The target is the outer membrane chaperone Skp (OmpH) from Desulfovibrionaceae.

Target sequence: MYKKILKLTLIIAMAAFIAGCQQQASSGAKVGFVDTQKVFKECKAGTEGMEYLKNASEEFQSTFTEMQKELAGNQTEENTQKFQAALGEYQNKMGAEQNRIIEALQNGFTKAVDEYRTANGYSAILSTESAISYDKDADISDKIIEAMNKMAIKIKPE

Starting minibinder: MSWLRRFAEQSLRQAEEAHEAATEEDDRADARELIRQIRERLAQIRALEAGGGPDADDKAAALVQEIFKAMIEHPDALFIGMALYHHRRNQ

Predicted starting complex, target first:
């Protein structure tokens, strides 16, 4: 725990500072750490989002390949315009779907972290990226993954 | 032709954002390789746009298809990197 390193250093130095509160976290200064990348990669919603977008991209690549073959065999203005329109439609659809899924994942993450913080008495939950050093027992990433997996995060359109 | 170039440029931006966001070296290396592949093909698309001759559109479309393939081969770096990028911007 972060306290272990802090306790070793600060107990000696802070005996005069902490009057009435020995534990820096005893009055509500409990700090947790979350590896955001791990949560997004390992939670069900993140995994489903990656699979959905990958499958959609593969389906379009197949369609795109067939359209390119047809264009190469018959280059008319009409066929060129169909090809351009299809790529544009793909870009718009895939961009919107990616943004929707990322927003759902971000909203679920923010909600899960805040609810966990409140329920477990944390004053703050920080990203492990922001920490030069932290106690691995203060890492709650797996708990956040579990919390997100219980949420009804909508990945696939209805 | 400009729509093919714009697609490649948007793809590059997404890969660059994913690289910026990635925290593990394996993910950063994946994003760097994706960036390299997109940049190479984008440079060829730009050359075709500038003076590519009678088959320029077909050649540029083939390069876009290669970019699609590269993106499909790097789905974790691209999707997770974009999610991390958005997360940091909303804090």
């Amino acid at each position: 725990m972060y306290k272990k390193i802090l306790k070793l250093t600060l107990i000696i130095a802070m005996a005069a500072f902490i009057a009435g509160c020995q534990q820096q976290a005893s009055s509500g200064a409990k700090v947790g750490f979350v590896d955001t990348q791990k949560v997004f990669k390992e939670c069900k919603a993140g995994t489903e989002g990656m699979e959905y977008l990958k499958n959609a991209s593969e389906e379009f690549q197949s369609t795109f390949t067939e359209m390119q073959k047809e264009l190469a065999g018959n280059q008319t203005e009409e066929n060129t315009q169909k090809f351009q329109a299809a790529l544009g439609e793909y870009q718009n659809k895939m961009g919107a779907e990616q943004n929707r899924i990322i927003e759902a994942l971000q909203n679920g993450f923010t909600k899960a972290v805040d609810e966990y913080r409140t329920a477990n008495g944390y004053s703050a939950i920080l990203s492990t990226e922001s920490a030069i050093s932290y106690d691995k027992d203060a890492d709650i990433s797996d708990k956040i993954i579990e919390a997100m997996n219980k949420m009804a995060i909508k990945i696939k359109p209805e | 032709m400009s729509w093919l170039r714009r697609f490649a440029e948007q793809s590059l931006r997404q890969a660059e954002e994913a690289h910026e966001a990635a925290t593990e070296e394996d993910d950063r290396a994946d994003a760097r390789e994706l960036i390299r592949q997109i940049r190479e093909r984008l440079a060829q698309i730009r050359a075709l746009e500038a003076g590519g001759g009678p088959d320029a559109d077909d050649k540029a479309a083939a390069l876009v298809q290669e970019i699609f393939k590269a993106m499909i081969e790097h789905p974790d770096a691209l999707f997770i990197g974009m999610a991390l990028y958005h997360h940091r911007r909303n804090q």

Every structure and binding change described here is a computer prediction, not a measurement.

Should H86->Q, at a spot in the binder's fourth helix that rests against target I102, be considered a gain-of-binding variant? No, predicted binding is about the same. The glutamine keeps the I102 contact and adds packing and a backbone hydrogen bond with target Q106. These additions seem to count for little, and the starting design remains the incumbent, the best design so far and the base for the next change.

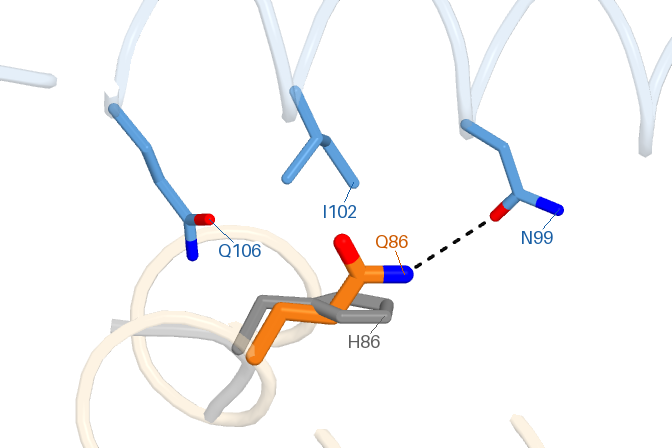
H86->Q beside target N99, I102 and Q106, with the old side chain in gray, the new one in orange and target residues in blue. Here and below, any dashes link polar atoms that lie close in one sampled model; a bond that most other predictions lack is treated as absent in the text.

Binder F79, also in helix 4, nestles among target G49, M50, L53, I101 and L105. Is F79->R something I'd regret ordering? Probably, as predicted binding gets far worse. The variant has no reliably modelled pose, so its contacts are unknown. The likely problem is that a charged arginine is costly to bury in a greasy pocket that suits an aromatic ring. F79 stays.

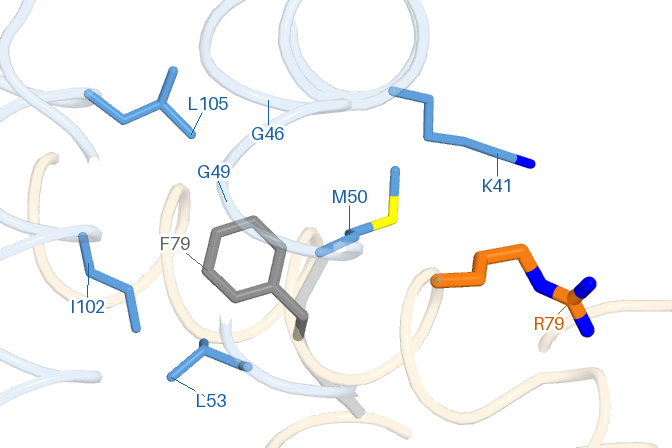
F79->R laid onto the earlier design's pose, among target G49, M50, L53, I102 and L105.

In helix 3, binder K69 only grazes target Q61. Does K69->Q reduce the binder's affinity for the target? No, computed affinity holds steady. The new amide forms a hydrogen bond to Q61, but such a bond may do little more than replace one with water. The change is not kept.

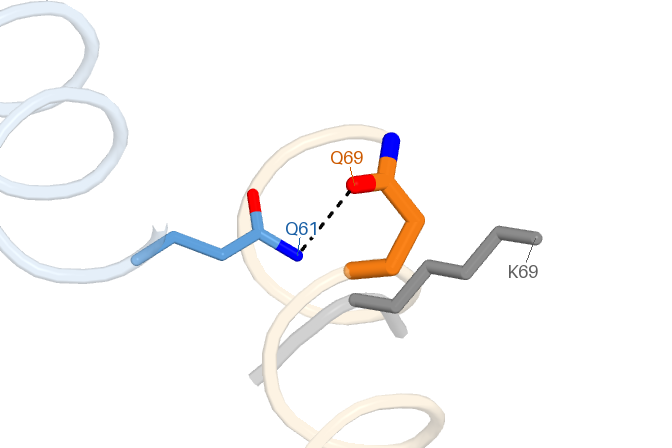
K69->Q next to target Q61.

Binder Q14, in helix 1, hardly reaches target Q98, while binder H87, in helix 4, sits against target T36, Q106 and F109 and hydrogen-bonds to Q106. Might the Q14->H + H87->R variant be expected to bind more poorly? Yes, poorer binding is expected, and the pair is dropped. No trustworthy pose emerges. I suspect that the long, charged arginine fits badly in the histidine's niche, but neither change is tried alone, so the blame remains unsettled.

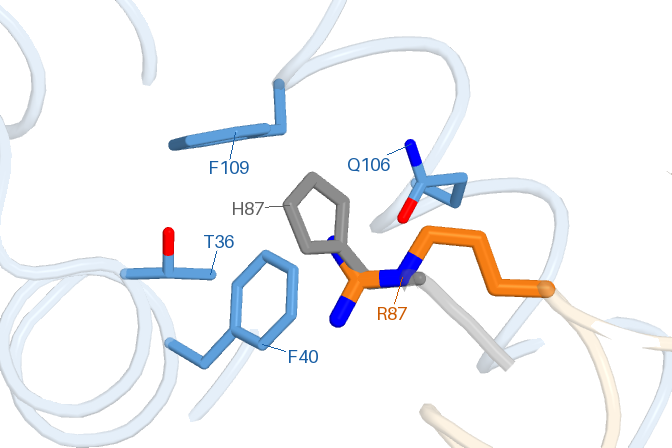
H87->R superimposed on the earlier design's pose, with target T36, F40, Q106 and F109.

Early in helix 3, binder D58 hydrogen-bonds to target Q75. Should D58->P count as a gain-of-binding variant? Yes, and the predicted gain is large. Proline gives up the hydrogen bond and settles against target L71, A72 and Q75. Elsewhere, binder L4 meets target F83, binder A62 meets target Q68, and binder F68 trades target L87 for S57.

A compact, nonpolar ring plausibly suits this leucine and alanine patch better than a charged aspartate does. Proline also restricts the backbone, which may help position this end of the helix. This design becomes the incumbent.

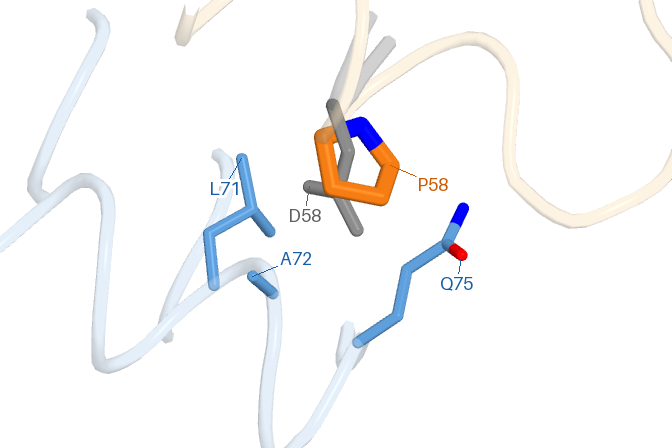
D58->P alongside target L71, A72 and Q75.

Would I regret ordering M82->Q, which replaces a helix 4 methionine lying against target Q98? No, it improves predicted binding. The glutamine makes only glancing contact with target Q98 and I102. Binder D27 gains packing with target Q37, while binder E24 loses a salt bridge to target K41 and binder D76 loses its packing with target M50.

These contacts don't explain the gain, though a polar side chain may be more comfortable beside the target's glutamine. The new incumbent carries D58->P + M82->Q.

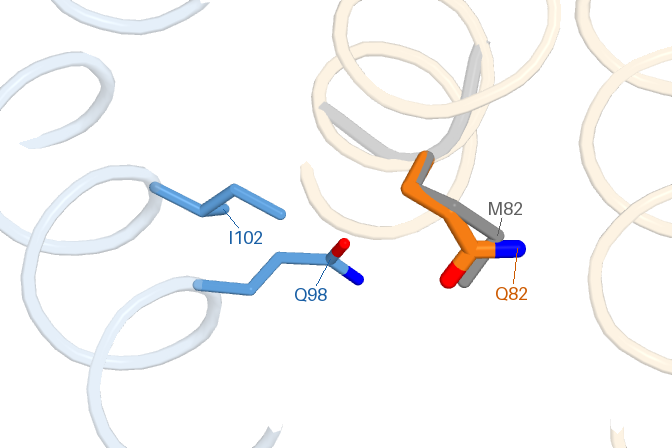
M82->Q near target Q98 and I102.

Binder A61, in helix 3, touches target F83. Does A61->I reduce affinity? No, the prediction leaves it about where it is. Isoleucine keeps F83 and reaches target F64 and Q68, and binder A56 picks up target Q75 and T80. However, packing is lost between binder F7 and target Y90, binder D27 and target Q37, and binder P58 and target L71. The extra bulk appears to redistribute contacts without improving the fit, so alanine stays.

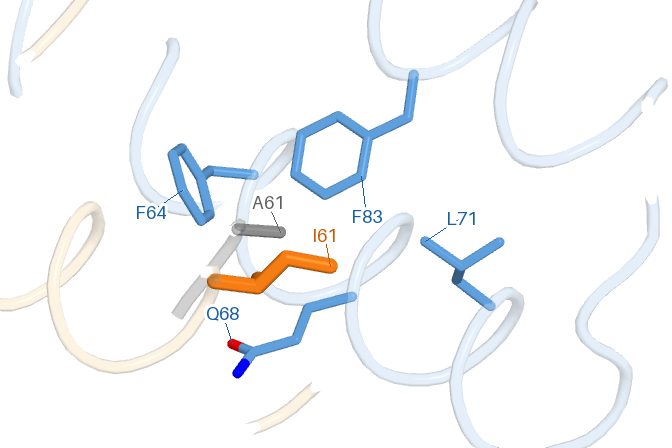
A61->I with target F64, Q68, L71 and F83.

One turn along, binder Q65 leans on target F64 and T65 and hydrogen-bonds to the latter. Might the Q65->I variant bind more poorly? No, modelled binding is similar. Isoleucine lies against target F64, Q68 and F83. Backbone hydrogen bonds appear between binder P58 and target Q68 and between binder I72 and target K54, while binder P75 slips off K54. The new contacts may just pay for the lost ones, and the incumbent stands.

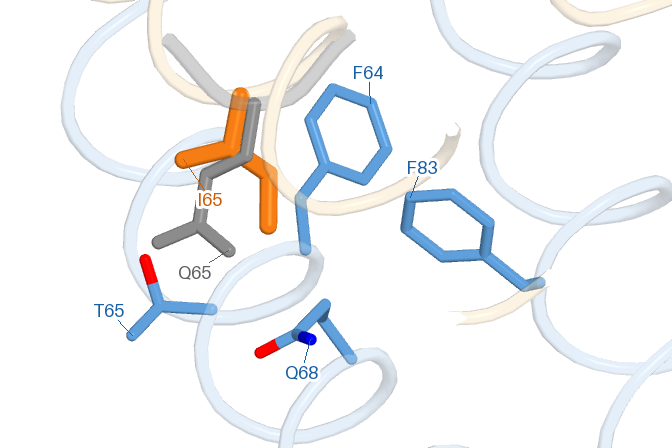
Q65->I amid target F64, T65, Q68 and F83.

In helix 1, binder W3 covers target F83, Q84 and L87. Should W3->F be considered a gain for binding? No, it is predicted to be neutral. The smaller ring holds target Q84 and L87 and exchanges F83 for G88. Again binder P58 gains a backbone hydrogen bond to target Q68, and binder P75 loses target K54. This surface apparently has no special need for tryptophan, but the change is not carried forward.

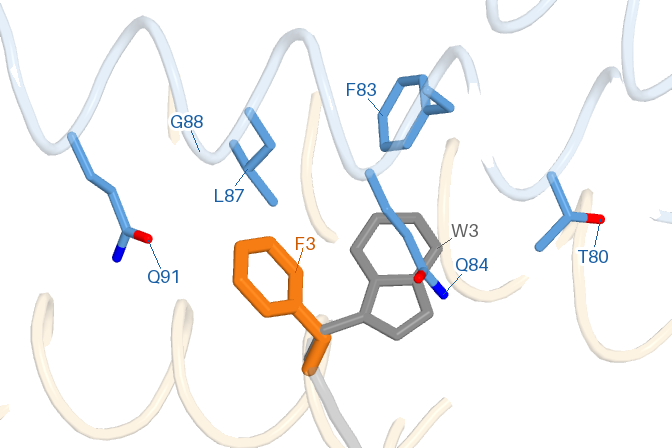
W3->F facing target F83, Q84, L87 and G88.

Binder F7, in helix 1, contacts target L87, Y90 and Q91, and the binder's loop residue E24 sits near the like charge of target D35. Is F7->V + E24->Y an order I'd regret? Not really, since predicted binding is essentially unchanged. Valine retains only target Q91, while tyrosine hydrogen-bonds to target D35 and rests on Q37. Among other shifts, binder F68 leaves target S57 and F60 for L87. Relief of charge repulsion could be offsetting lost aromatic packing, or both changes could matter little. Neither is kept.

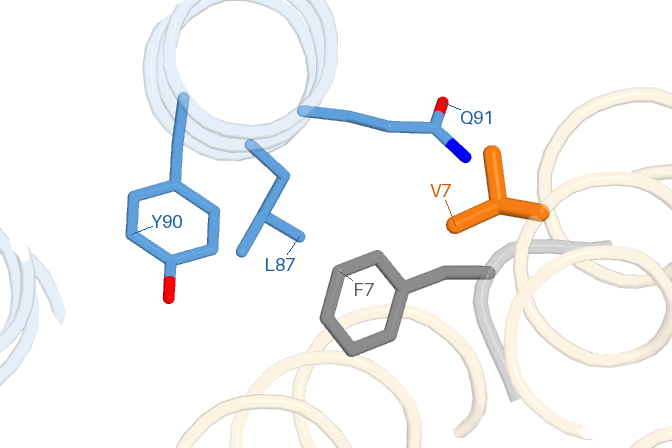
F7->V opposite target L87, Y90 and Q91.

Binder F68 spreads from helix 3 across target S57, F60, Q61, F64 and Y90. Does F68->V reduce affinity for the target? No, computed affinity stays about level. Valine touches only target F64 and Y90, which suggests that a modest hydrophobic side chain against those rings is enough. The incumbent is unchanged.

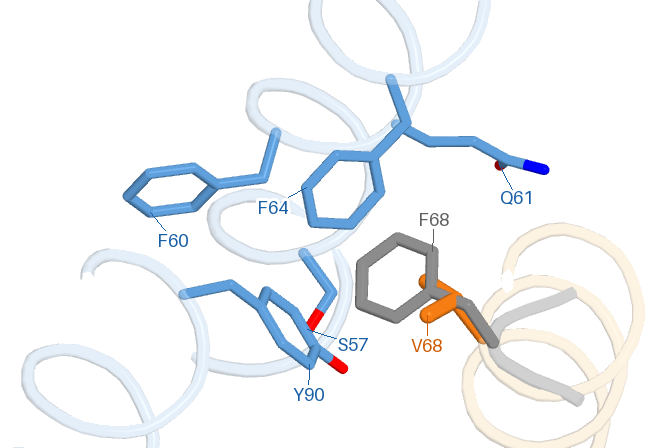
F68->V with target S57, F60, Q61, F64 and Y90.

In helix 2, binder D27 packs and hydrogen-bonds with target Q37 and forms a salt bridge with target K41. In helix 4, binder A83 meets target F40 and I102. Might D27->S + A83->L be expected to weaken binding? No, similar binding is expected. Serine preserves the hydrogen bond, and leucine adds target L105 to the alanine's contacts. Binder E24 and D76 now pair with target K41, perhaps covering for the missing aspartate. Both changes are set aside.

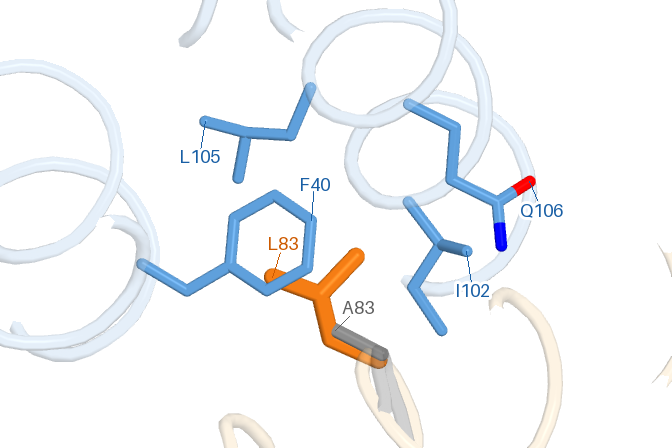
A83->L among target F40, I102, L105 and Q106.

Binder D76, in helix 4, just brushes target K41 and M50 in the incumbent. Is D76->V a gain-of-binding variant? No, the modelled effect is neutral. The valine and binder I80 both settle against target M50, and binder E24 regains its salt bridge to target K41. Target K54 gains a backbone hydrogen bond with binder I72 but loses binder P75. Position 76 may be too peripheral for extra hydrophobic contact to matter, and aspartate remains.

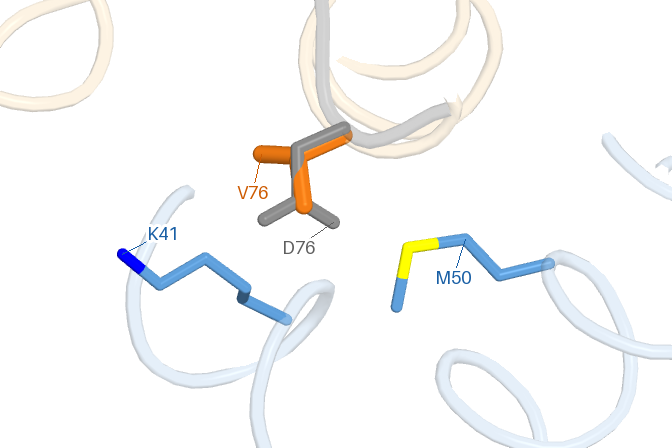
D76->V beside target K41 and M50.

Back in helix 3, binder D57 skims target L71, Q75 and T80, while binder F68 still spans target S57, F60, Q61, F64 and Y90. Would I regret ordering D57->V + F68->I? No, predicted binding improves. Valine presses against target Q75, isoleucine keeps target F64 and Y90, and binder D76 returns to target M50.

Removing another charge next to binder P58 may help, and isoleucine may fit the aromatic patch well. The neutral result for valine at 68 doesn't tell us what isoleucine does alone, so the credit belongs to the pair. Both changes join the incumbent.

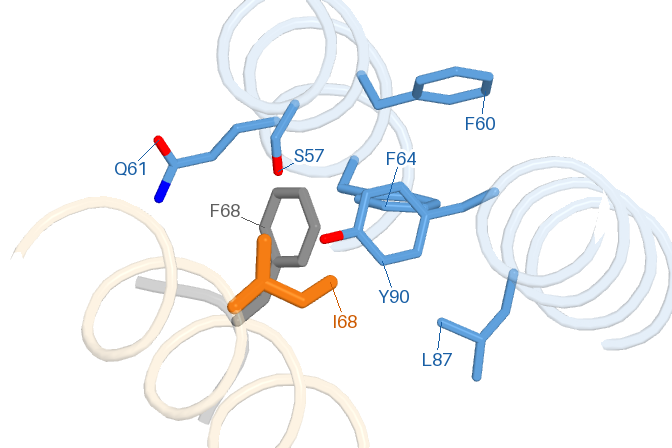
F68->I facing target S57, F60, Q61, F64, L87 and Y90.

With binder F7 against target L87, Y90 and Q91, and binder D76 against target M50, does F7->W + D76->V reduce affinity? No, predicted affinity is much the same. Tryptophan has the same partners as phenylalanine, and valine touches target K41 and M50. Binder E24 pairs with K41 and binder I80 reaches M50, but binder Q10 loses a hydrogen bond to target Q91. As D76->V is also neutral on the previous incumbent, the larger ring probably adds little. Neither change is adopted.

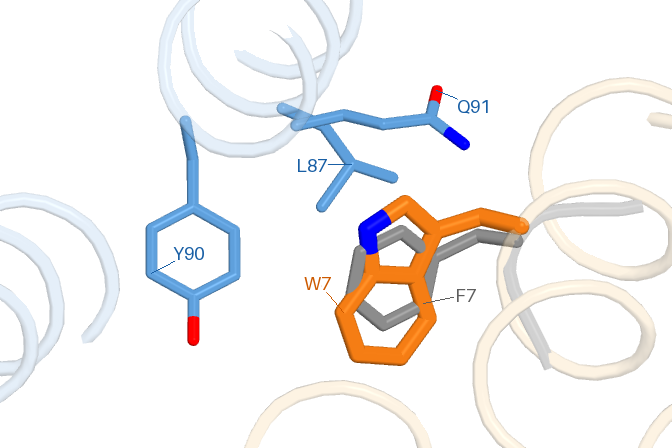
F7->W next to target L87, Y90 and Q91.

Binder W3 still lies over target F83, Q84 and L87, and the binder's loop residue A22 scarcely meets target Q37. Might the W3->S + A22->H variant bind more poorly? No, it is expected to bind about as well. Serine makes only faint contact with target Q84 and L87, but binder L4 takes up target F83 and L87, and the histidine hydrogen-bonds to target Q37. The neighboring leucine may be standing in for the lost ring, with possible help from the new bond. The incumbent holds.

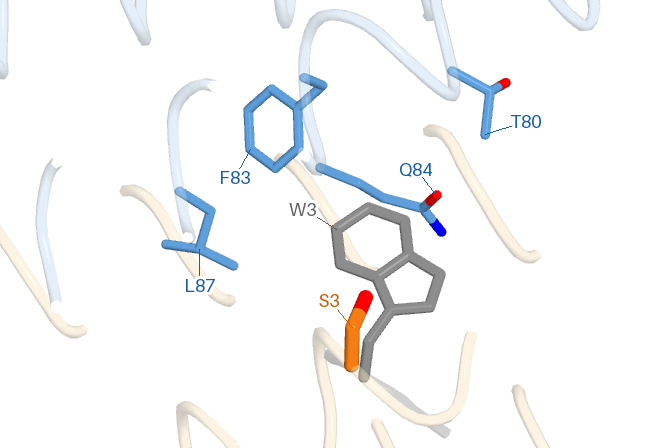
W3->S near target T80, F83, Q84 and L87.

The best design overall carries D57->V + D58->P + F68->I + M82->Q and is predicted to bind far better than the start, with a confidently modelled interface.

Its sequence: MSWLRRFAEQSLRQAEEAHEAATEEDDRADARELIRQIRERLAQIRALEAGGGPDAVPKAAALVQEIIKAMIEHPDALFIGQALYHHRRNQ

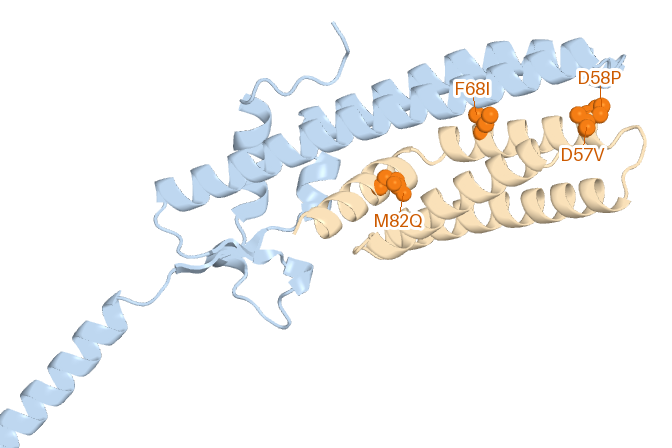
The whole final complex, with the target in pale blue, the binder in pale orange and the side chains that differ from the start as orange spheres.

The predictions favor a binder that lays helices 3 and 4 against the target's hydrophobic surfaces. In helix 4, that means keeping F79 in the pocket around target M50, L53, I101 and L105, with binder I80, A83 and L84 gathered around target F40. Binder H87 is worth preserving, although the evidence comes from a paired change, and position 82 does better with glutamine than methionine. In helix 3, the clearest preference is proline at 58, facing target L71, A72 and Q75. Valine at 57 together with isoleucine at 68 adds to the predicted gain.

Binder positions 3 and 7 look more forgiving, as do the polar contacts around target Q37 and K41, though much of that evidence also comes from pairs. Extra hydrophobic contact at binder positions 61, 65 or 76 brings no predicted benefit, and neither does an added hydrogen bond at 69 or 86. What the predictions argue against is arginine in the packed face of helix 4, clearly at 79 and possibly at 87.